# Lab notebook: nanobody swaps against ribosomal protein bS16

Target, small ribosomal subunit protein bS16 from Pseudomonadota: MAVKIRLARSGGRKKLPFYSVVAADSRMPRDGRFLEKLGYYNPTESFGAQRINLDAEAITKWLEKGAQPSETLQKIFIKEGIGSKKQIAKWTKSIEAKGAIAKAKKEAEEAKKAAEAAAEAAE

Starting binder, a nanobody numbered sequentially along its chain: QVQLQESGGGLVQAGGSLRLSCAASGSISSFYNLTWYRQAPGKQREWVATMGVAGTEYYASSVEGRFTLSRDNAKNTVYLQMNSLKPEDTAVYYCNLFYRGADYWGQGTQVTVSS

Structure prediction before any mutation:
Amino acid sequence: MAVKIRLARSGGRKKLPFYSVVAADSRMPRDGRFLEKLGYYNPTESFGAQRINLDAEAITKWLEKGAQPSETLQKIFIKEGIGSKKQIAKWTKSIEAKGAIAKAKKEAEEAKKAAEAAAEAAE
Amino acid sequence: QVQLQESGGGLVQAGGSLRLSCAASGSISSFYNLTWYRQAPGKQREWVATMGVAGTEYYASSVEGRFTLSRDNAKNTVYLQMNSLKPEDTAVYYCNLFYRGADYWGQGTQVTVSS
């Protein structure tokens, strides 16, 4: 049985989104039953203004059983110190690698755009 | 069962300071996130700040730079130091945590900031 720790949307669709944090069987539909509610997460426009309430003990037990958290929850767990040192290191490296790739792509596109603008001005 | 008790509220002049405490007791370790909310008369409950398990601090923009969280794990207590208080900080302040499938709330402590 593959278990994921993921966000499940709570509340009305017209309101700002807020989420439950759940342990769920990866084979179940996204809107299907979950195994355990582990907390909740209310994103706002910035991460620092978020409302976060987590059952760190329950989450730790699921992580020890091999449950796989979503990337959003990995970022939160790194900040909260939830997970083994090995798990936190793995998530950190994966997130940093993705960030480095995205930054390199943006810098390359901006450099290309600047070079095109400079060439036009020289004509 | 988990019980939360706030203390430290009171009446203070604008520009003054108060320190709120939220003591957790019962069948719970110190391994939890703790959140402060406040509710002024006729308004919806508003998130104020969250103290994470590893000591990470999250603040609402309206209080950032003025309010500071701290934690004493030996006493299982989270503190909210409130400086440079303004009349708009007047509210009942509640602490909250989520544990084993349930939300736990304290009774609230009144903070009144006079101009």

Every structure and every binding effect in these notes was computed; nothing was measured.

## Y58K/D103L

The first mutant was built on the starting nanobody, which was the incumbent, meaning the best design so far. Tyr58, in the binding loop CDR2, lay against the target's Ile52 and hydrogen-bonded to its Glu80. Asp103, in CDR3, touched the target's Tyr40 and hydrogen-bonded to it. The swaps brought in lysine and leucine.

Y58K/D103L vs. the incumbent (predicted binding): advantage to the incumbent, which stayed in place.

The model did not settle how the mutant sat, so its new contacts could not be read. Leucine's side chain cannot hydrogen-bond, so losing the link to Tyr40 was one likely cost. The share due to Lys58 stayed unknown.

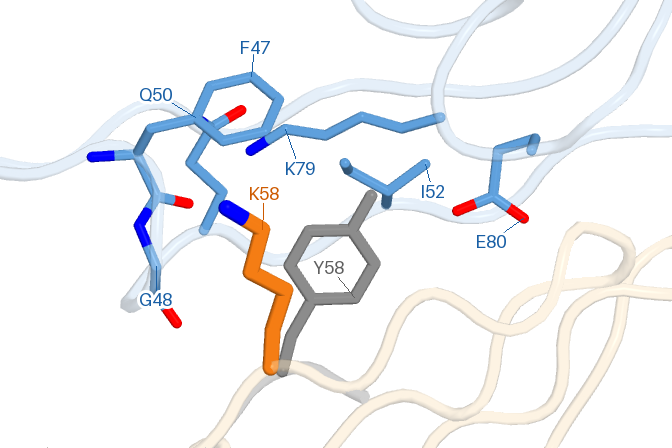
Close-up of Y58K laid onto the earlier design's pose, with the old side chain in gray, the new one in orange and target residues including Gln50, Ile52, Lys79 and Glu80 in blue. In every panel, a dashed line is a polar contact in that particular model; the description keeps to bonds found in a majority of the models.

## Y58F/Y99E

Tyr58 was swapped again, this time for phenylalanine, which keeps the aromatic ring but drops the hydroxyl. With it went Tyr99 of CDR3, which rested on the target's Glu57 and hydrogen-bonded to it. Glutamate took its place.

Basically, Y58F/Y99E pushed predicted binding far downward, and the incumbent stayed.

No reliable placement came out of the model. The likeliest trouble was charge: Glu99 would have put a negative side chain where Tyr99 had met the target's negative Glu57. The mutant did not separate that effect from the change at position 58.

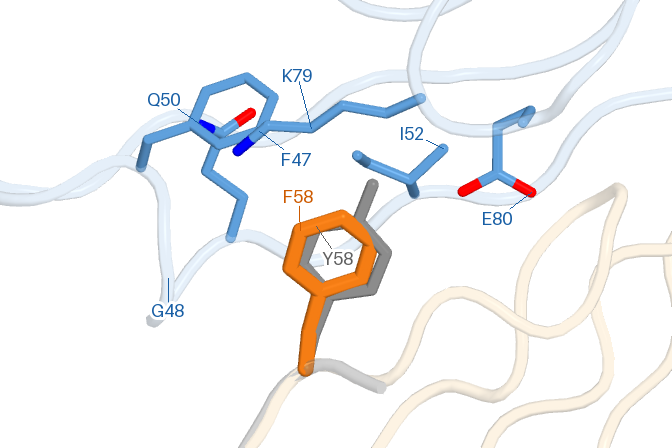
Close-up of Y58F laid onto the earlier design's pose, with target residues including Gln50, Ile52, Lys79 and Glu80.

## Y58V/Y99H

The same two CDR positions were swapped once more. Tyr58, with its contacts to the target's Ile52 and Glu80, became valine. Tyr99, with its contact and hydrogen bond to the target's Glu57, became histidine.

For the Y58V/Y99H mutant, the predicted strength of binding shrank. The incumbent was kept.

The mutant's contacts were again too uncertain to describe. Valine is smaller than tyrosine and its side chain cannot hydrogen-bond, so the contact with Glu80 may have been given up. Whether His99 helped or hurt could not be told.

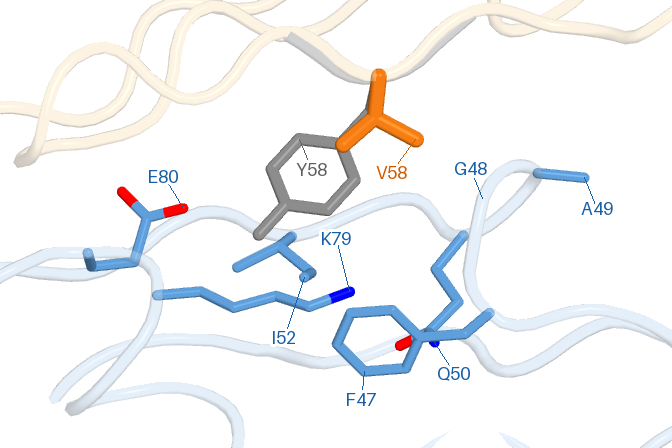
Close-up of Y58V laid onto the earlier design's pose, with target residues including Ala49, Gln50, Ile52, Lys79 and Glu80.

## A54P/D103K

Ala54 of CDR2 lay against the target's Glu80, and the two residues were joined backbone to backbone by a hydrogen bond. It was swapped for proline. In CDR3, Asp103, the hydrogen-bonding partner of the target's Tyr40, was swapped for lysine.

Change: A54P/D103K. Effect on the binder's predicted hold on the target: much looser. The incumbent stood.

The model offered no dependable pose. Proline restricts the backbone, which may have upset the pairing with Glu80. Lys103 also reversed a charge, and the mutant could not say which swap did more harm.

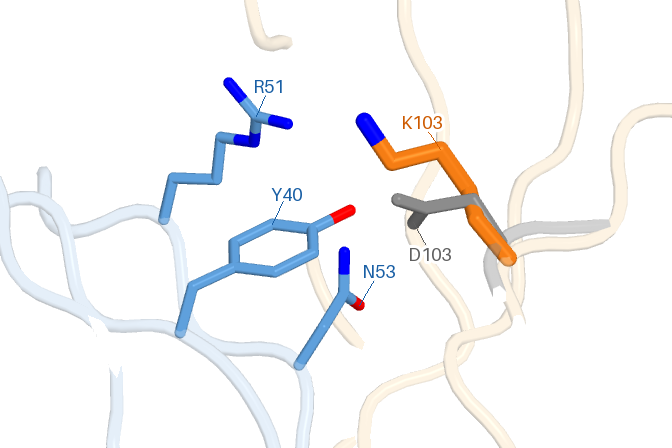
Close-up of D103K laid onto the earlier design's pose, with the target's Tyr40, Arg51 and Asn53.

## F31L/Y99E

Phe31 of CDR1 sat against the target's Ala56 and Glu57. It was swapped for leucine, which is also nonpolar but smaller and not aromatic. Tyr99, in contact with the same Glu57, was swapped for glutamate.

The F31L/Y99E mutant showed far poorer predicted binding, so the incumbent was unchanged.

Its contacts could not be assigned with confidence. Repulsion between Glu99 and the target's Glu57 was again the simplest inference. Leu31 could not be judged from this mutant, because it came paired with that added charge.

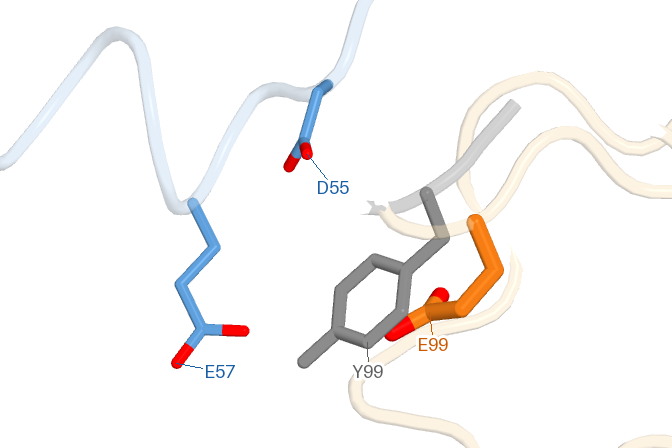
Close-up of Y99E, with the target's Asp55 and Glu57.

## F31L/Y59D

Phe31, resting on the target's Ala56 and Glu57, was swapped for leucine, this time with a different partner. Tyr59, in CDR2, had no steady contact with the target. It became aspartate.

Honestly, the F31L/Y59D mutant looked like an improvement in predicted binding. It became the new incumbent, and both swaps were carried forward.

Leu31 still lay against Ala56 and Glu57, and its backbone now hydrogen-bonded to the backbone of both. The binder's Asn33 lost its hydrogen bond to the target's Glu80. Leucine probably suited this spot because it stayed nonpolar while taking less room. Asp59 touched nothing steadily, so the contacts did not show whether it contributed.

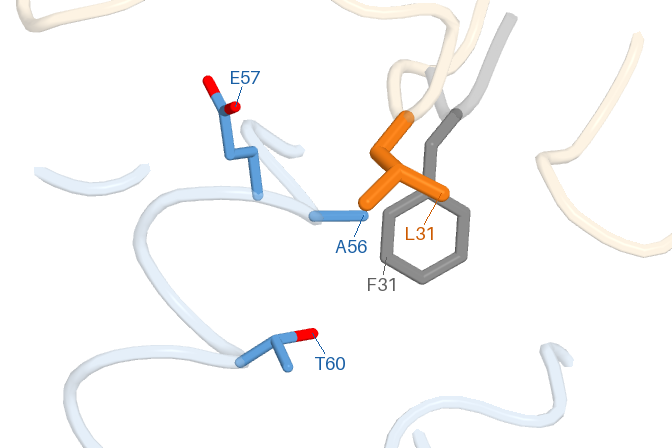
Close-up of F31L, with the target's Ala56, Glu57 and Thr60.

## G101S/D103E

Gly101 of CDR3 only grazed the target's Lys37 and Asp55. It was swapped for serine. Asp103, still touching and hydrogen-bonded to the target's Tyr40, was swapped for glutamate, which has the same charge and a longer side chain.

G101S/D103E vs. the incumbent (predicted binding): large advantage to the incumbent, which remained.

Where the mutant's side chains would settle was unclear. Both swaps added size while leaving the net charge alone, so crowding was a fair guess. The result did not say at which position.

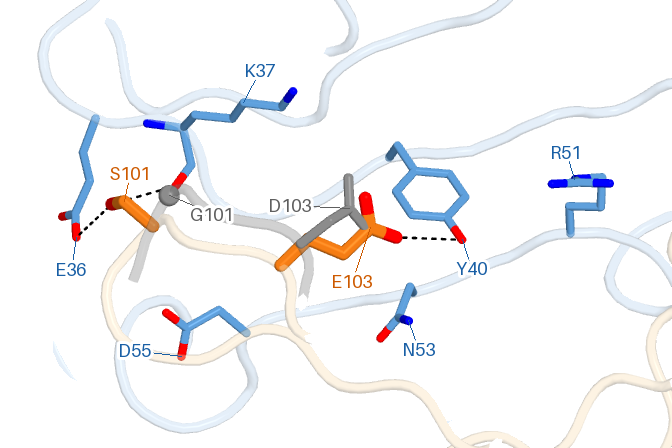
Close-up of D103E and G101S, with target residues including Lys37, Tyr40, Arg51, Asn53 and Asp55.

## G52S

Gly52, in CDR2, came only lightly near the target's Glu80. Serine, a small polar residue, replaced it, and nothing else changed.

Basically, G52S pushed predicted binding far downward. The incumbent held its place.

No trustworthy set of contacts emerged for Ser52. As a lone swap, it pinned the predicted loss on this position. Glycine has no side chain, so even serine's small one may have been too much here.

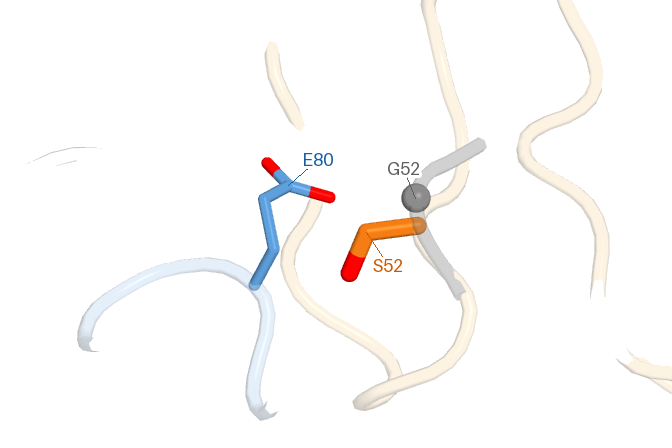
Close-up of G52S, with the target's Glu80.

## Y58L/F98M

In the incumbent, Tyr58 hydrogen-bonded to the target's Glu80. It was swapped for leucine. Phe98 of CDR3 lay across a broad patch of the target: Lys37, Leu38, Gly39, Tyr40, Asn53 and Asp55. It was swapped for methionine, which is nonpolar but has no ring.

For the Y58L/F98M mutant, the predicted strength of binding shrank sharply, and the incumbent was retained.

The new arrangement was too uncertain to read. Losing the broad, rigid ring of Phe98 may have weakened its cover over that patch. Since Tyr58 changed as well, this remained a suspicion.

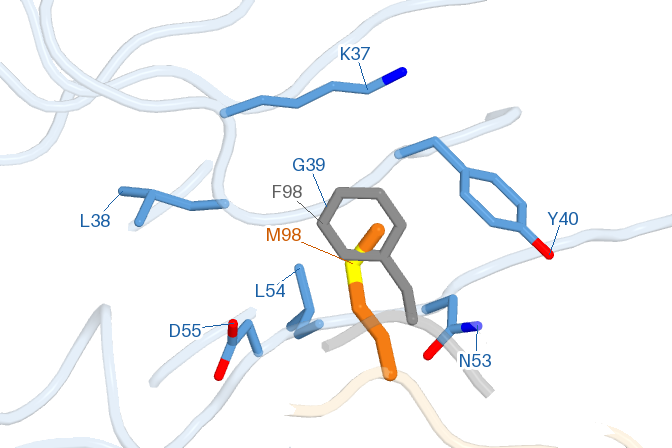
Close-up of F98M, with target residues including Lys37, Leu38, Gly39, Tyr40, Asn53 and Asp55.

## S29G

Ser29 of CDR1 lightly touched the target's Glu57. Glycine replaced it, with no other swap.

Change: S29G. Effect on the binder's predicted hold on the target: looser. The incumbent stayed.

Gly29 made no steady contact with the target. Removing serine's small polar side chain took away a group able to hydrogen-bond near Glu57, which probably explained the loss.

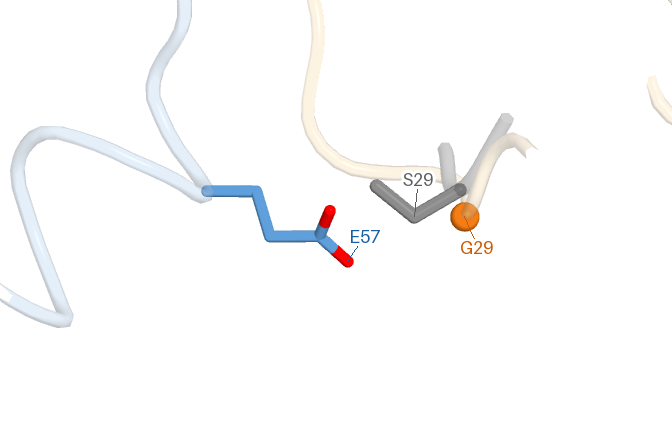
Close-up of S29G, with the target's Glu57.

## T50W/Y58R

Thr50, in CDR2, just brushed the target's Ile52. It was swapped for tryptophan, the largest aromatic residue. Tyr58, hydrogen-bonded to the target's Glu80, was swapped for positively charged arginine.

The T50W/Y58R mutant showed better predicted binding. It became the incumbent, carrying both swaps onward.

Trp50 now covered the target's Arg51 and Ile52 and hydrogen-bonded to Asn53. Elsewhere, Asn33 gained a hydrogen bond to the backbone of Leu54, Phe98 reached Leu54, and the backbone of Gly101 hydrogen-bonded to Asp55. There were losses too: Trp47 let go of Ala49, and Tyr99 let go of Glu57. Arg58 lay near Lys79, a like charge that should not help. The added aromatic surface of Trp50 was therefore the likelier source of the gain, though the two swaps were not separated.

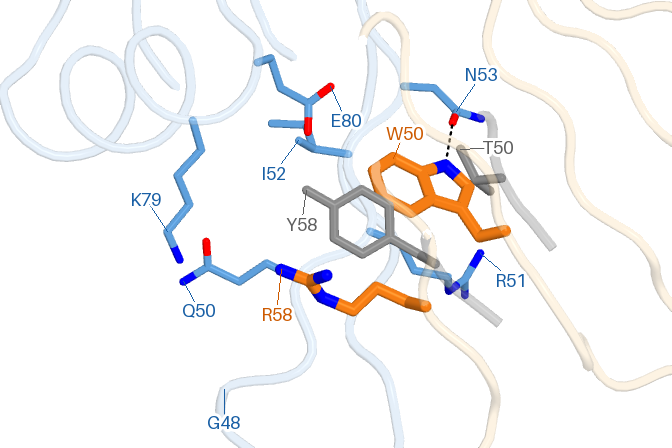
Close-up of Y58R and T50W, with target residues including Gln50, Arg51, Ile52, Asn53, Lys79 and Glu80.

## V53A/R58Y

Val53 of CDR2 lay against the target's Ala56, and its backbone hydrogen-bonded to Glu80. It was swapped for alanine. Arg58, near the target's Lys79, went back to the original tyrosine.

Honestly, the V53A/R58Y mutant looked like a large step backward in predicted binding. The incumbent was kept.

The pose was not resolved well enough to list contacts. Alanine has a smaller nonpolar side chain than valine, so it probably covered less of the target near Ala56. The return to Tyr58 may also have mattered.

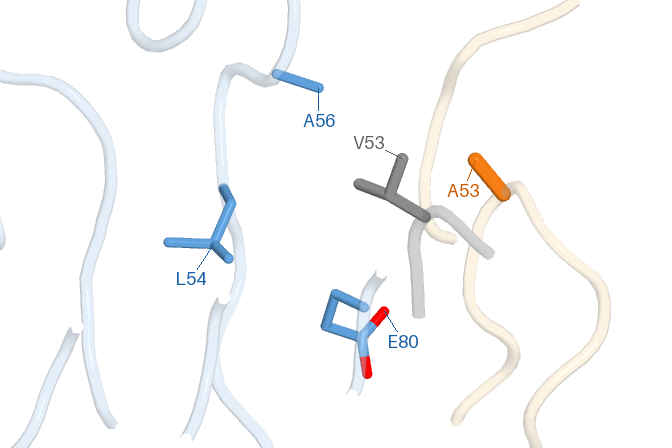
Close-up of V53A laid onto the earlier design's pose, with the target's Leu54, Ala56 and Glu80.

## W50L/D103M

Trp50, which covered the target's Arg51 and Ile52 and hydrogen-bonded to Asn53, was swapped for leucine. Asp103, touching and hydrogen-bonded to the target's Tyr40, was swapped for methionine.

W50L/D103M vs. the incumbent (predicted binding): large advantage to the incumbent, which stayed.

Here the model did show a pose, and the binder had shifted. Leu50 met Glu80 instead of its former partners, while Met103 still touched Tyr40 but without the hydrogen bond. Arg58 now lay against Lys79 and hydrogen-bonded to its backbone, and Phe98 reached Lys37. In exchange, Leu31 lost Ala56, and Asn33 lost both Asn53 and the backbone of Leu54. Neither new side chain could replace the hydrogen bond it removed, a likely reason for the loss.

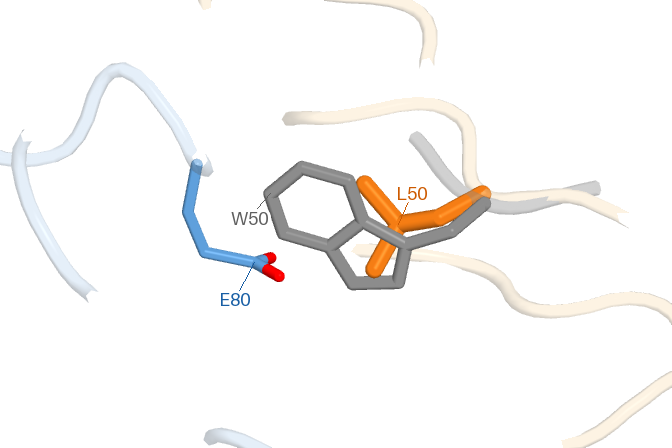
Close-up of W50L, with the old binder laid onto the new pose and the target's Glu80.

## G101E

The backbone of Gly101, in CDR3, hydrogen-bonded to the target's Asp55. Glutamate was swapped in, alone.

Basically, G101E pushed predicted binding far downward, and the incumbent was unchanged.

The model gave no firm position for Glu101. The swap added both bulk and a negative charge close to the target's negative Asp55, so repulsion was a reasonable inference.

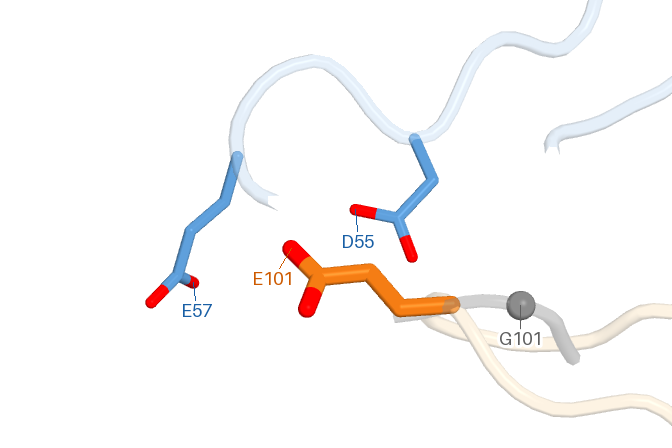
Close-up of G101E, with the target's Asp55 and Glu57.

## L31T/D103E

Leu31 of CDR1 rested on the target's Ala56 and Glu57. Threonine, smaller and more polar, replaced it. Asp103, the partner of the target's Tyr40, again became glutamate.

For the L31T/D103E mutant, the predicted strength of binding shrank greatly. The incumbent remained.

Its contacts were left undetermined. Thr31 offered less nonpolar surface to Ala56, and Glu103 was longer than the aspartate it replaced. Either could have contributed, and the mutant did not separate them.

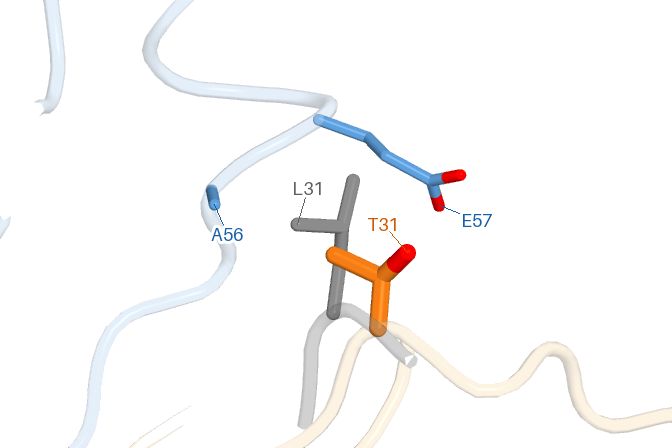
Close-up of L31T laid onto the earlier design's pose, with the target's Ala56 and Glu57.

## N33D

Asn33 of CDR1 touched the target's Asn53, and its side chain hydrogen-bonded to the backbone of Leu54. It was swapped alone for aspartate, which is nearly the same size but negatively charged.

Change: N33D. Effect on the binder's predicted hold on the target: much looser. The incumbent stood.

No clear pose was available for Asp33. With size almost unchanged, the new charge was the likely culprit.

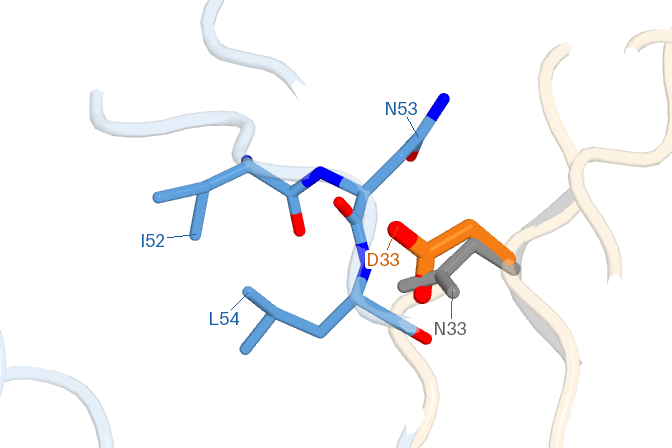
Close-up of N33D laid onto the earlier design's pose, with the target's Ile52, Asn53 and Leu54.

## G52R/D103Y

Gly52 of CDR2, in slight contact with the target's Glu80, was swapped for arginine. Asp103, touching and hydrogen-bonded to Tyr40, was swapped for tyrosine.

The G52R/D103Y mutant showed far poorer predicted binding, and the incumbent was kept.

How the two large side chains would fit was left open. Arginine's positive charge might have been expected to suit Glu80, so charge did not explain the result. Excess bulk was more plausible, at one position or both.

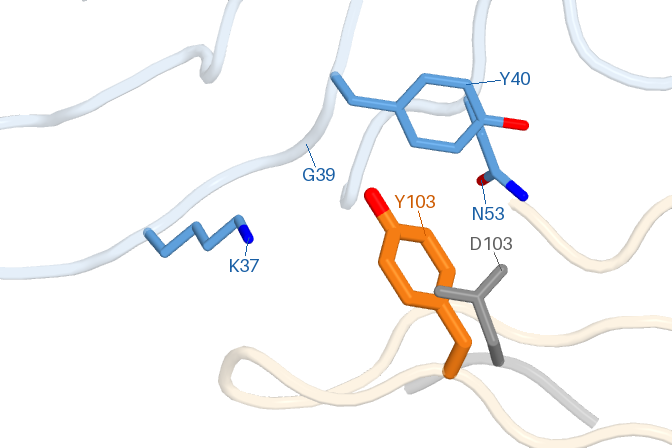
Close-up of D103Y, with the target's Lys37, Gly39, Tyr40 and Asn53.

## V53I

Val53 of CDR2 lay against the target's Ala56, with its backbone hydrogen-bonded to Glu80. Isoleucine, one carbon larger and equally nonpolar, was swapped in alone.

Honestly, the V53I mutant looked like an improvement in predicted binding, and it became the incumbent.

Ile53 kept Ala56 and the backbone hydrogen bond to Glu80, and it added contact with Leu54. Leu31 lost its contact with Ala56. The extra nonpolar surface against Leu54 probably outweighed that loss.

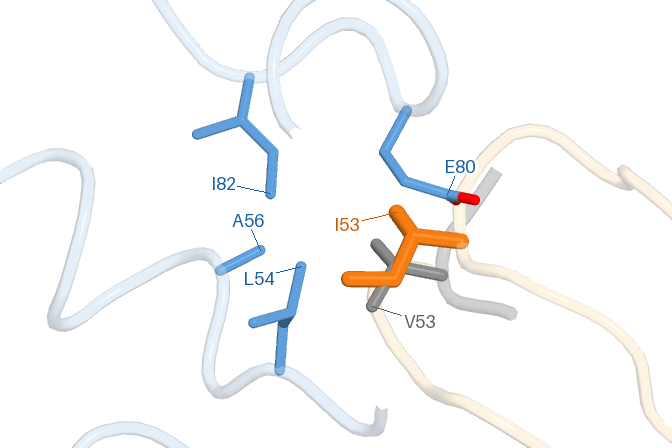
Close-up of V53I, with the target's Leu54, Ala56, Glu80 and Ile82.

## The final design

The last incumbent was the best design overall. It carried F31L/T50W/V53I/Y58R/Y59D, and its predicted binding was far better than the starting nanobody's. Confidence in the modelled interface was moderate.

Final binder: QVQLQESGGGLVQAGGSLRLSCAASGSISSLYNLTWYRQAPGKQREWVAWMGIAGTERDASSVEGRFTLSRDNAKNTVYLQMNSLKPEDTAVYYCNLFYRGADYWGQGTQVTVSS

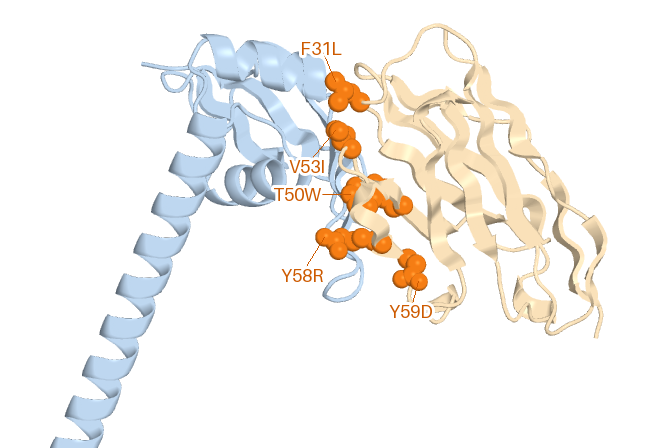
The whole final complex, with the target in pale blue, the binder in pale orange and the side chains that differ from the start as orange spheres.

## What this target wants from a binder

The predictions favored nonpolar side chains of the right size along the target's strand residues Ile52 to Leu54 and the neighboring Ala56. Position 53 of the binder gave the clearest lesson, since isoleucine alone improved on valine. Tryptophan at 50 and leucine at 31 also looked favorable, though each arrived with a partner swap. Phe98 covered Gly39, Tyr40 and Asn53 to Asp55, and an aromatic ring seemed worth keeping there.

Polar contacts needed a close match. Asn33 was best left neutral, and Ser29 was worth keeping beside Glu57. Asp103 paired with Tyr40, and every replacement tried there came in a losing mutant, though never alone. Arg100 formed a salt bridge with Glu57 in the final model but was never tested by a swap.

Glycine was favored at 52 and 101, where added side chains went with large predicted losses. New negative charge near Glu57 or Asp55 was best avoided. Position 58 stayed less certain: arginine was kept, and in the final model it lay against Ala49 and Gln50, but its own effect was never isolated.